Researcher: The target is Nonstructural protein, or possibly one domain of it: MSLELKVGQVWRAKRPAAAGSFLCPMINDRQIIWIDSFGSEIQYDSPSVAPGRKYPKVTREAFEKWAGREVKSELPPGGEWARWNDQDRSQNK

The starting nanobody, numbered sequentially along its chain, is: DVQLQESGGGLVQAGGSLRLSCAASGSISSLGKMGWWRQAPGKEREFVARIYFNGFTLLADSVKGRFTISIDSAENTLALQMNRLKPEDTAVYYCFAGGGSGYWGQGTQVTVSS

Modelled complex:
């Protein structure tokens, strides 16, 4: 079943992973910043995107295979990424 | 290496307006995204707004409808227009560019008196 994807949403992977610095790792969520007019390509920002690097583009199919759940309402106010912690890792089996 | 310089801070009465600027040493399009964070005394740093190379913008809920973020390509500057300012907007405002560990300016003080 296809997901309802919209620009501005933040998605978490089915199997969440850490990104960012070792000292302050974040959950590698993806914020959709662009969808093409046919809805077939998704461009996103994430904690793993380094300064000056291009924002990843993936097919809708690849994004949906990766995407677990939409999490924007769970993030800190103002669009900060969620912090990674040991509870997240152990709860992810 | 990117250098960021904020300007436009100051003291203003509640209900007033200020316009912050951030000059960048490189092309803004090569930075990917730029934005503003703020930190009030005794509080954690708080996201305010960001703008992406494709024009997509995000604002914190607390400033939606009052603040506008924009890029002046001719001047290679990022701007934050702040209207209907409230005392709770009092903070040091930081310009940022790039991803999570990107580039930060030195900050500019905004003080809103009641």
């Amino acid at each position: 079943m296809s997901l309802e994807l919209k620009v501005g949403q933040v998605w978490r992977a089915k199997r969440p992973a850490a990104a960012g610095s070792f000292l302050c790792p974040m959950i590698n969520d993806r914020q959709i910043i662009w969808i093409d007019s046919f809805g077939s390509e998704i461009q996103y920002d994430s904690p793993s995107v380094a300064p000056g690097r291009k924002y990843p583009k993936v097919t809708r199919e690849a994004f949906e295979k990766w995407a677990g759940r939409e999490v924007k309402s769970e993030l800190p106010p103002g669009g900060e990424w969620a912090r990674w912690n040991d509870q997240d890792r152990s709860q992810n089996k | 290496d990117v250098q960021l310089q904020e300007s436009g801070g100051g003291l203003v009465q509640a209900g007033g307006s200020l316009r912050l600027s951030c000059a960048a040493s490189g092309s803004i399009s090569s930075l990917g995204k730029m934005g503003w964070w703020r930190q009030a005394p005794g509080k954690e740093r708080e996201f305010v707004a960001r703008i992406y190379f494709n024009g997509f913008t995000l604002l914190a809920d607390s400033v939606k409808g009052r603040f506008t973020i924009s890029i002046d390509s001719a001047e290679n500057t990022l701007a934050l227009q702040m209207n209907r300012l409230k005392p709770e907007d009092t903070a040091v405002y930081y310009c940022f560019a790039g991803g999570g560990s990107g580039y930060w300016g030195q900050g500019t003080q905004v003080t809103v008196s009641s």

Modeller: All structures and effects of edits here are computed predictions, not measurements.

Researcher: The first mutant is R50K, in the binder's CDR2, where arginine hydrogen-bonds to target Q31. What happens?

Modeller: Predicted affinity is much higher, making this the incumbent. K50 keeps that bond, lies against target E80 and forms a salt bridge with it. Binder K33 also pairs with E80, and binder E46 and F47 gain contacts with target G78. The smaller lysine probably lets this acidic loop settle closer.

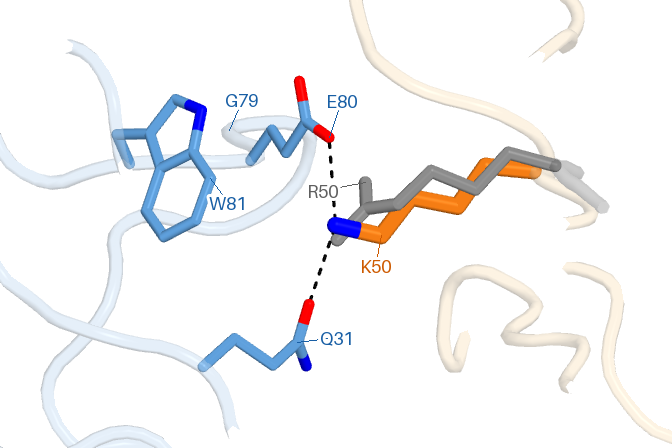
R50K with target Q31, G79, E80 and W81; close-ups show old side chains gray, new ones orange and target residues blue. Throughout, dashed lines are the polar contacts of just the one model drawn; the text counts only contacts that most of the models share.

Researcher: What about L58F? This CDR2 leucine rests against K72, in a target helix.

Modeller: Computed binding goes up, and the edit joins R50K in the incumbent. F58 touches target Q31 and L75 as well as K72, so the broad ring seems to cover surface that leucine cannot. Binder D61 gains a backbone hydrogen bond with target P77, although binder W37 leaves target E80.

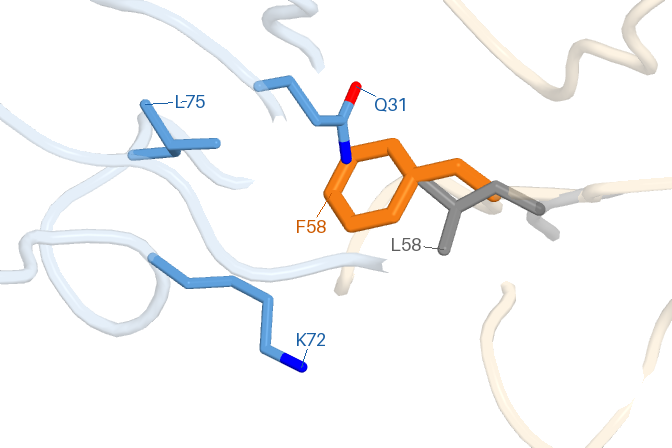
L58F with target Q31, K72 and L75.

Researcher: In CDR1, K33 forms salt bridges with target D45 and E80. How does K33I fare?

Modeller: It is predicted to be severely damaging, and no reliable binding arrangement emerges. Isoleucine presumably leaves those carboxylates without a positive partner between them.

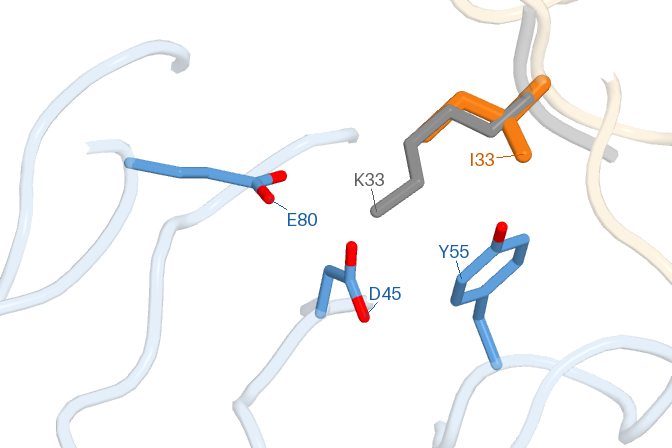
K33I overlaid on the incumbent's pose, with target D45, Y55 and E80.

Researcher: N54 in CDR2 hydrogen-bonds to the backbone of target I33. What does N54L do?

Modeller: This mutant is expected to be a weaker binder. L54 leans on I33 but cannot make the bond. Binder F53 also loses target Y55, and binder S62 its hydrogen bonds to target P77. The new nonpolar contact apparently falls short of repaying these losses.

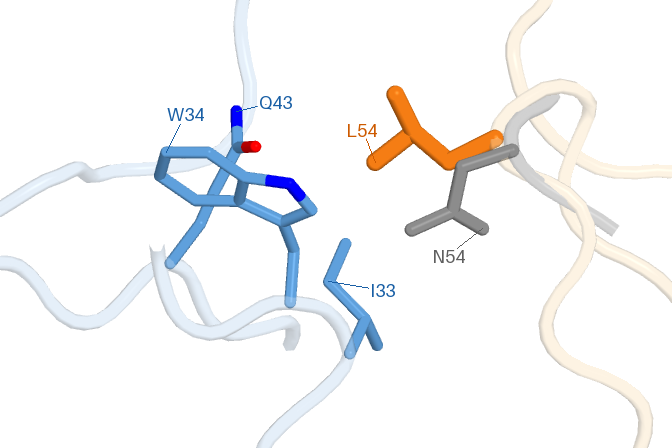
N54L with target I33, W34 and Q43.

Researcher: Consider K33P+G98P. Binder K33 pairs with target D45 and E80, and G98 in CDR3 shares a backbone hydrogen bond with target G52.

Modeller: Computed binding drops sharply, leaving no trustworthy pose. Proline removes the charge at 33 and restricts the backbone at both sites. Losing the lysine could suffice, given K33I, so G98P cannot be judged separately.

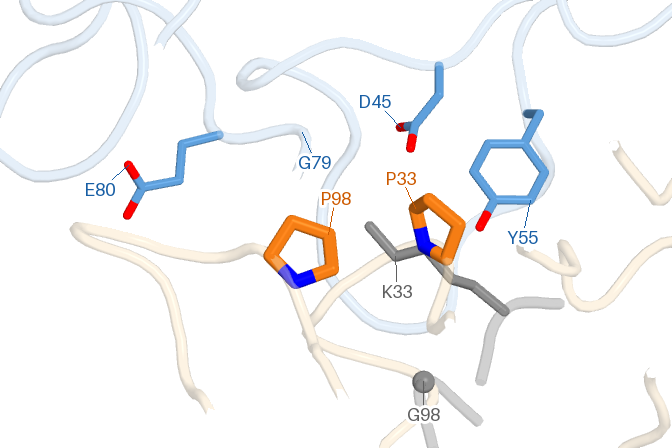
K33P+G98P with target D45, Y55, G79 and E80.

Researcher: And Y52S+G100S? Y52 in CDR2 lies against target I33, D45 and Y55 and hydrogen-bonds to D45. G100 in CDR3 bonds backbone to backbone with target G52.

Modeller: The pair is computed to be highly unfavorable, and the complex cannot be placed with confidence. Serine has a hydroxyl but lacks tyrosine's reach and ring, a plausible cause, though G100S may contribute.

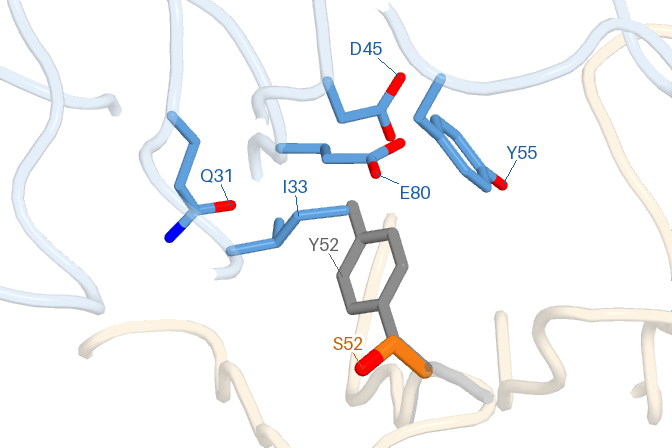
Y52S overlaid on the incumbent's pose, with target Q31, I33, D45, Y55 and E80.

Researcher: Back to binder N54 and its bond to the target's I33 backbone: what about N54M?

Modeller: It is predicted to be tolerated, about level with the incumbent, which stays. The bond disappears, as does binder F53's contact with target Y55, but M54 reaches both I33 and W34 on the target strand. That extra contact, which leucine lacks, may offset the losses.

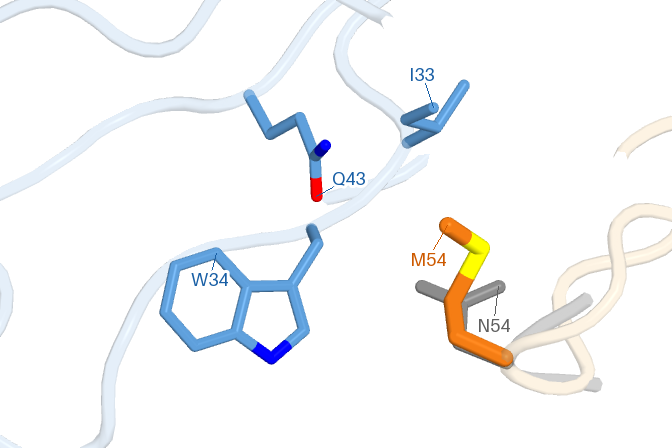
N54M with target I33, W34 and Q43.

Researcher: How does Y52L do, replacing the binder tyrosine that meets target I33, D45 and Y55?

Modeller: Predicted affinity is far lower. L52 retains only I33, and the pose shifts. Binder K50 picks up target D45, but binder E44 loses its salt bridge with target R83, N54 its bond to target I33, and F56 its contact with target G8. Hydrophobic bulk alone seems unable to hold the site in register.

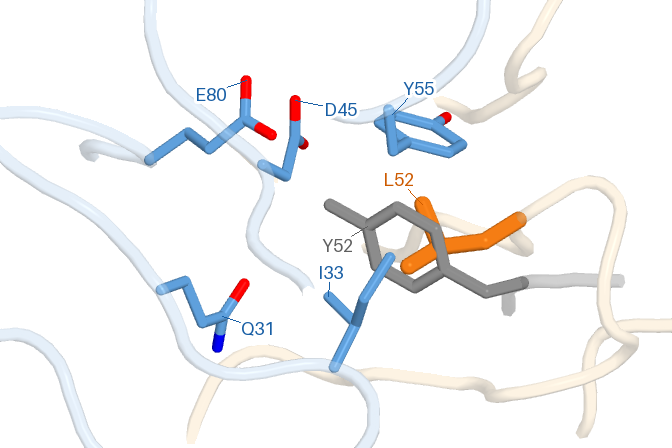
Y52L with target Q31, I33, D45, Y55 and E80.

Researcher: Binder F58 covers target Q31, K72 and L75. What is the effect of F58N?

Modeller: Computed binding goes down. N58 hydrogen-bonds to Q31 but gives up K72 and L75. Binder W37 regains target E80, while binder D61 and S62 lose their bonds to target P77. The ring may help position that target loop.

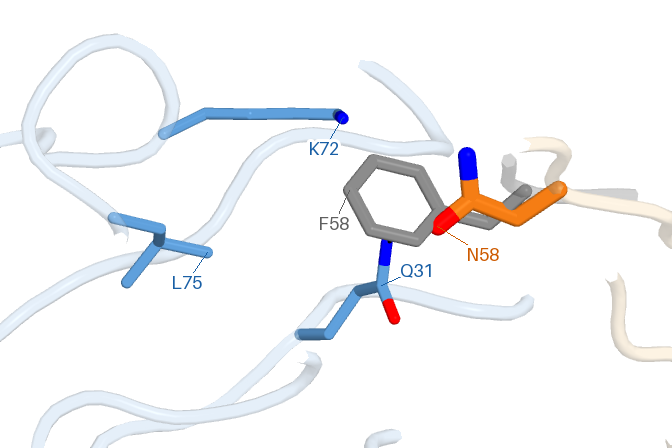
F58N with target Q31, K72 and L75.

Researcher: And F58R, in place of the same ring against target Q31, K72 and L75?

Modeller: The prediction is a much weaker binder. R58 touches target E80 and hydrogen-bonds to Q31 and the backbone of G79 and E80, yet the K72, L75 and P77 contacts go. Added hydrogen bonds apparently cannot replace the ring's fit, and a positive charge near K72 may be unwelcome.

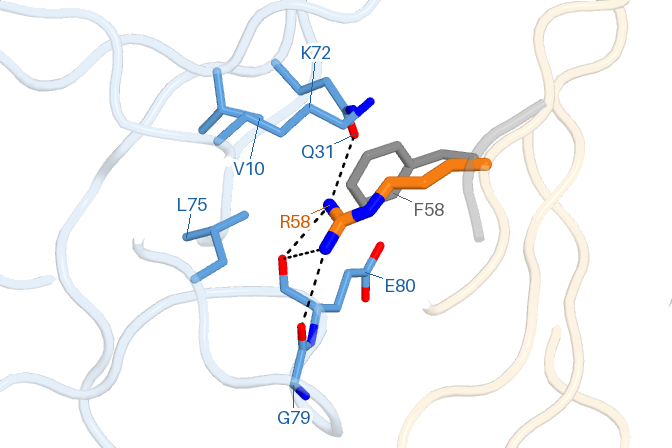
F58R with target V10, Q31, K72, L75, G79 and E80.

Researcher: What if binder F58, on that same patch, takes the edit F58T?

Modeller: That is predicted to be very damaging. T58 only grazes target Q31 and K72, and the binder again loses its bonds to target P77. Threonine is probably too short to span the patch.

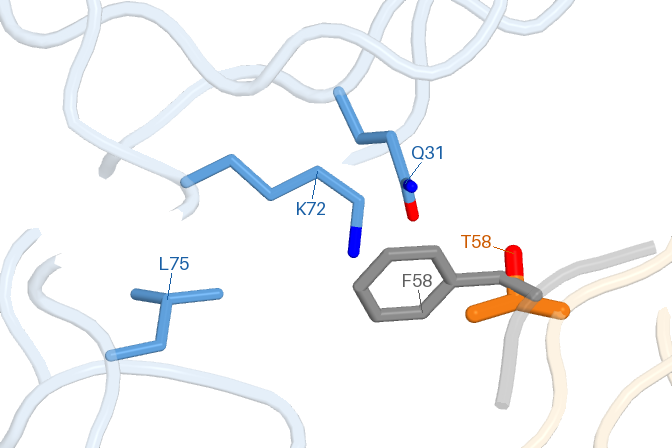
F58T with target Q31, K72 and L75.

Researcher: Take G32F+Y52E. G32 in CDR1 just brushes target Y55, while binder Y52 contacts target I33, D45 and Y55.

Modeller: Predicted affinity falls steeply, with no dependable pose. Glutamate would put negative charge beside target D45, and phenylalanine might crowd Y55. Either could be responsible.

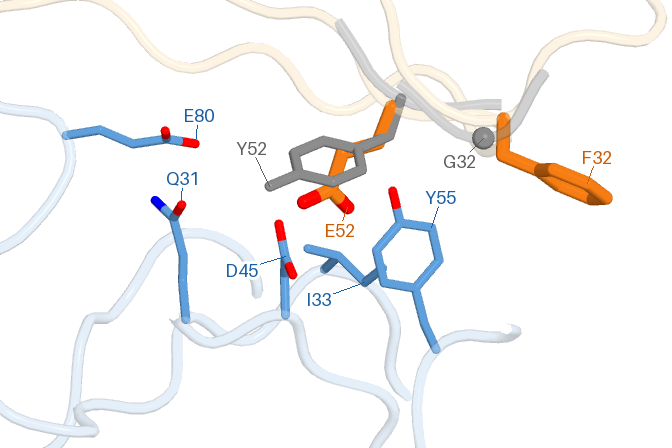
G32F+Y52E overlaid on the incumbent's pose, with target Q31, I33, D45, Y55 and E80.

Researcher: What of Y52Q+G100L, changing the binder tyrosine bonded to target D45 and the glycine bonded to target G52?

Modeller: Together they are computed to be strongly unfavorable, and the binding mode becomes uncertain. Glutamine can hydrogen-bond but offers no ring to target I33 and Y55. That fits the other edits at 52, though G100L's share is unknown.

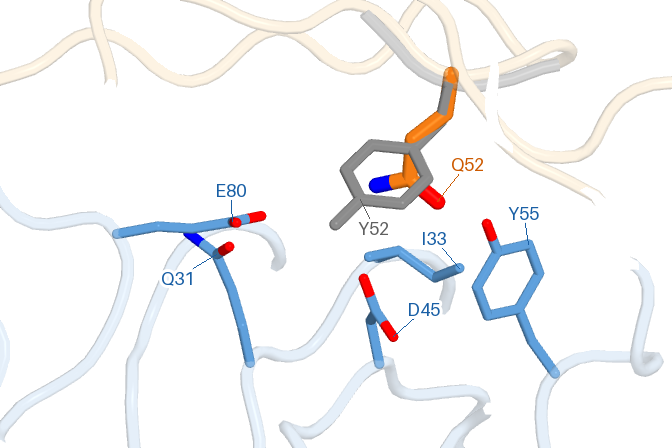
Y52Q overlaid on the incumbent's pose, with target Q31, I33, D45, Y55 and E80.

Researcher: Next is F56L+S101Q. F56 in CDR2 sits on target V7, G8, Q31 and I33, and S101 in CDR3 scarcely meets target P51.

Modeller: Computed binding goes down. L56 keeps only V7 and I33, while Q101 settles against P51. The pose moves, taking binder F58 off target K72 and L75 and onto G8. The lost ring may explain this, but the edits are not separated.

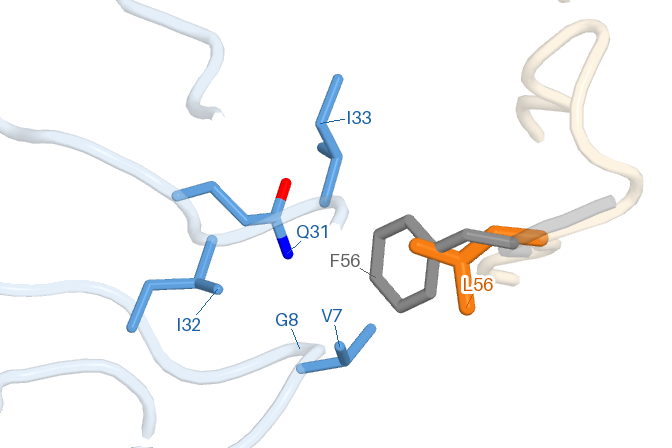
F56L with target V7, G8, Q31, I32 and I33.

Researcher: How about G98A+G100P? Both CDR3 glycines make backbone hydrogen bonds with target G52.

Modeller: The pair is predicted to be advantageous and is carried into the incumbent. A98 rests on target P51, P100 lightly touches P51 and G52, and binder G99 takes over the backbone bonding to G52. Binder W37 also regains target E80. Replacing flexible glycines may steady CDR3 against this target loop, though neither edit can be credited alone.

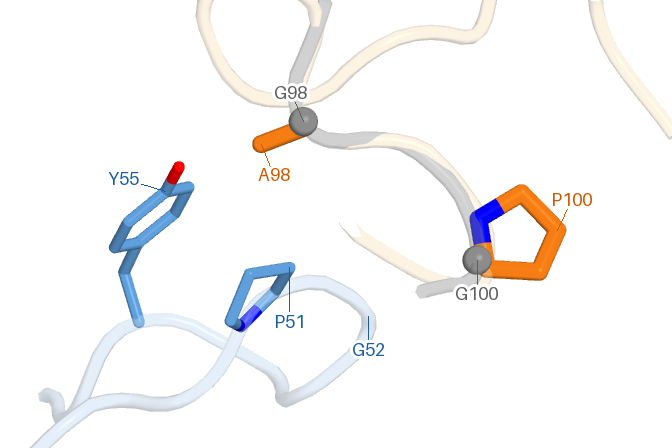
G98A+G100P with target P51, G52 and Y55.

Researcher: What does Y52W do where the binder's tyrosine lies on target I33, D45 and Y55 and bonds to D45?

Modeller: Predicted affinity is much lower. W52 keeps all of those interactions and adds target Q31, while binder F56 loses Q31. The contacts do not explain so large a drop; the bigger ring may fit with strain.

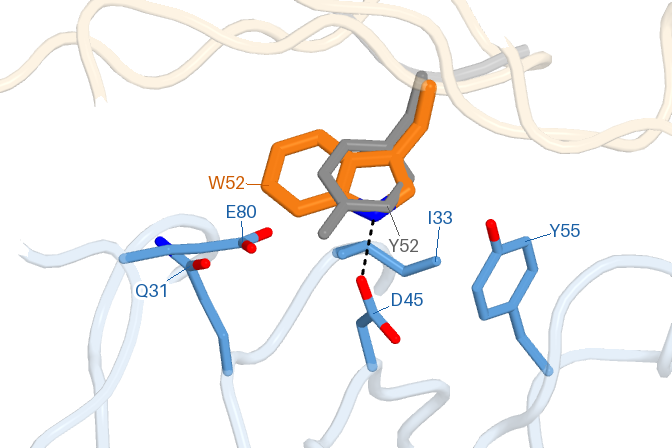
Y52W with target Q31, I33, D45, Y55 and E80.

Researcher: And K33F+F56W? Binder K33 bridges target D45 and E80, and binder F56 covers target V7, G8, Q31 and I33.

Modeller: This mutant is expected to bind far more weakly, and no convincing pose appears. The missing positive charge could account for that, so tryptophan's own effect at 56 remains open.

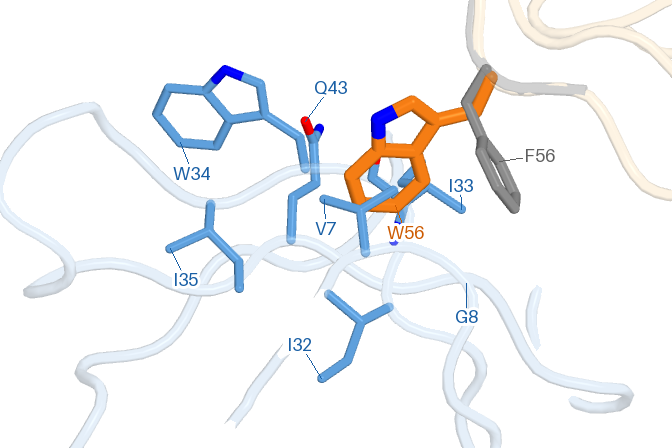
F56W overlaid on the incumbent's pose, with target V7, G8, I32, I33, W34, I35 and Q43.

Researcher: What about K33Y, exchanging the binder lysine paired with target D45 and E80?

Modeller: Computed binding plunges, again without a reliable pose. A hydroxyl can donate a hydrogen bond, but it seems no substitute for a positive charge between these acids.

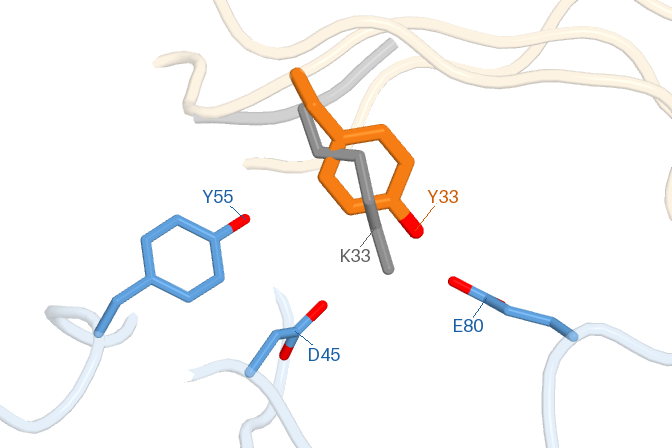
K33Y overlaid on the incumbent's pose, with target D45, Y55 and E80.

Researcher: Which design is best overall?

Modeller: R50K+L58F+G98A+G100P, which has a confidently modelled interface and much higher predicted affinity than the start. Its sequence is: DVQLQESGGGLVQAGGSLRLSCAASGSISSLGKMGWWRQAPGKEREFVAKIYFNGFTFLADSVKGRFTISIDSAENTLALQMNRLKPEDTAVYYCFAAGPSGYWGQGTQVTVSS

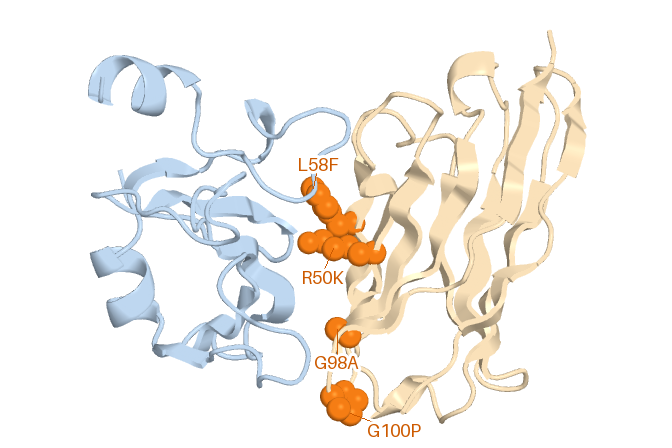
The final complex, with the target pale blue, the binder pale orange and side chains differing from the start as orange spheres.

Researcher: So what does this target want from a binder?

Modeller: The predictions favor lysines at binder 33 and 50, the first pairing with target D45 and E80, the second with E80 and Q31. They favor tyrosine at 52, with its ring against target I33 and Y55 and its hydroxyl bonded to D45. Phenylalanine suits 58, across target Q31, K72 and L75, and probably 56, over target V7, G8, Q31 and I33. Position 54 accepts asparagine or methionine. In CDR3, A98 and P100 together suit the target's P51 and G52 loop, while framework W37, E46 and F47 meet its G78 to E80 loop and E44 pairs with its R83.

The predictions argue against removing the charge at 33, replacing tyrosine at 52 even with tryptophan, placing leucine at 54, or trading the ring at 58 for a polar or charged side chain, even one that adds hydrogen bonds.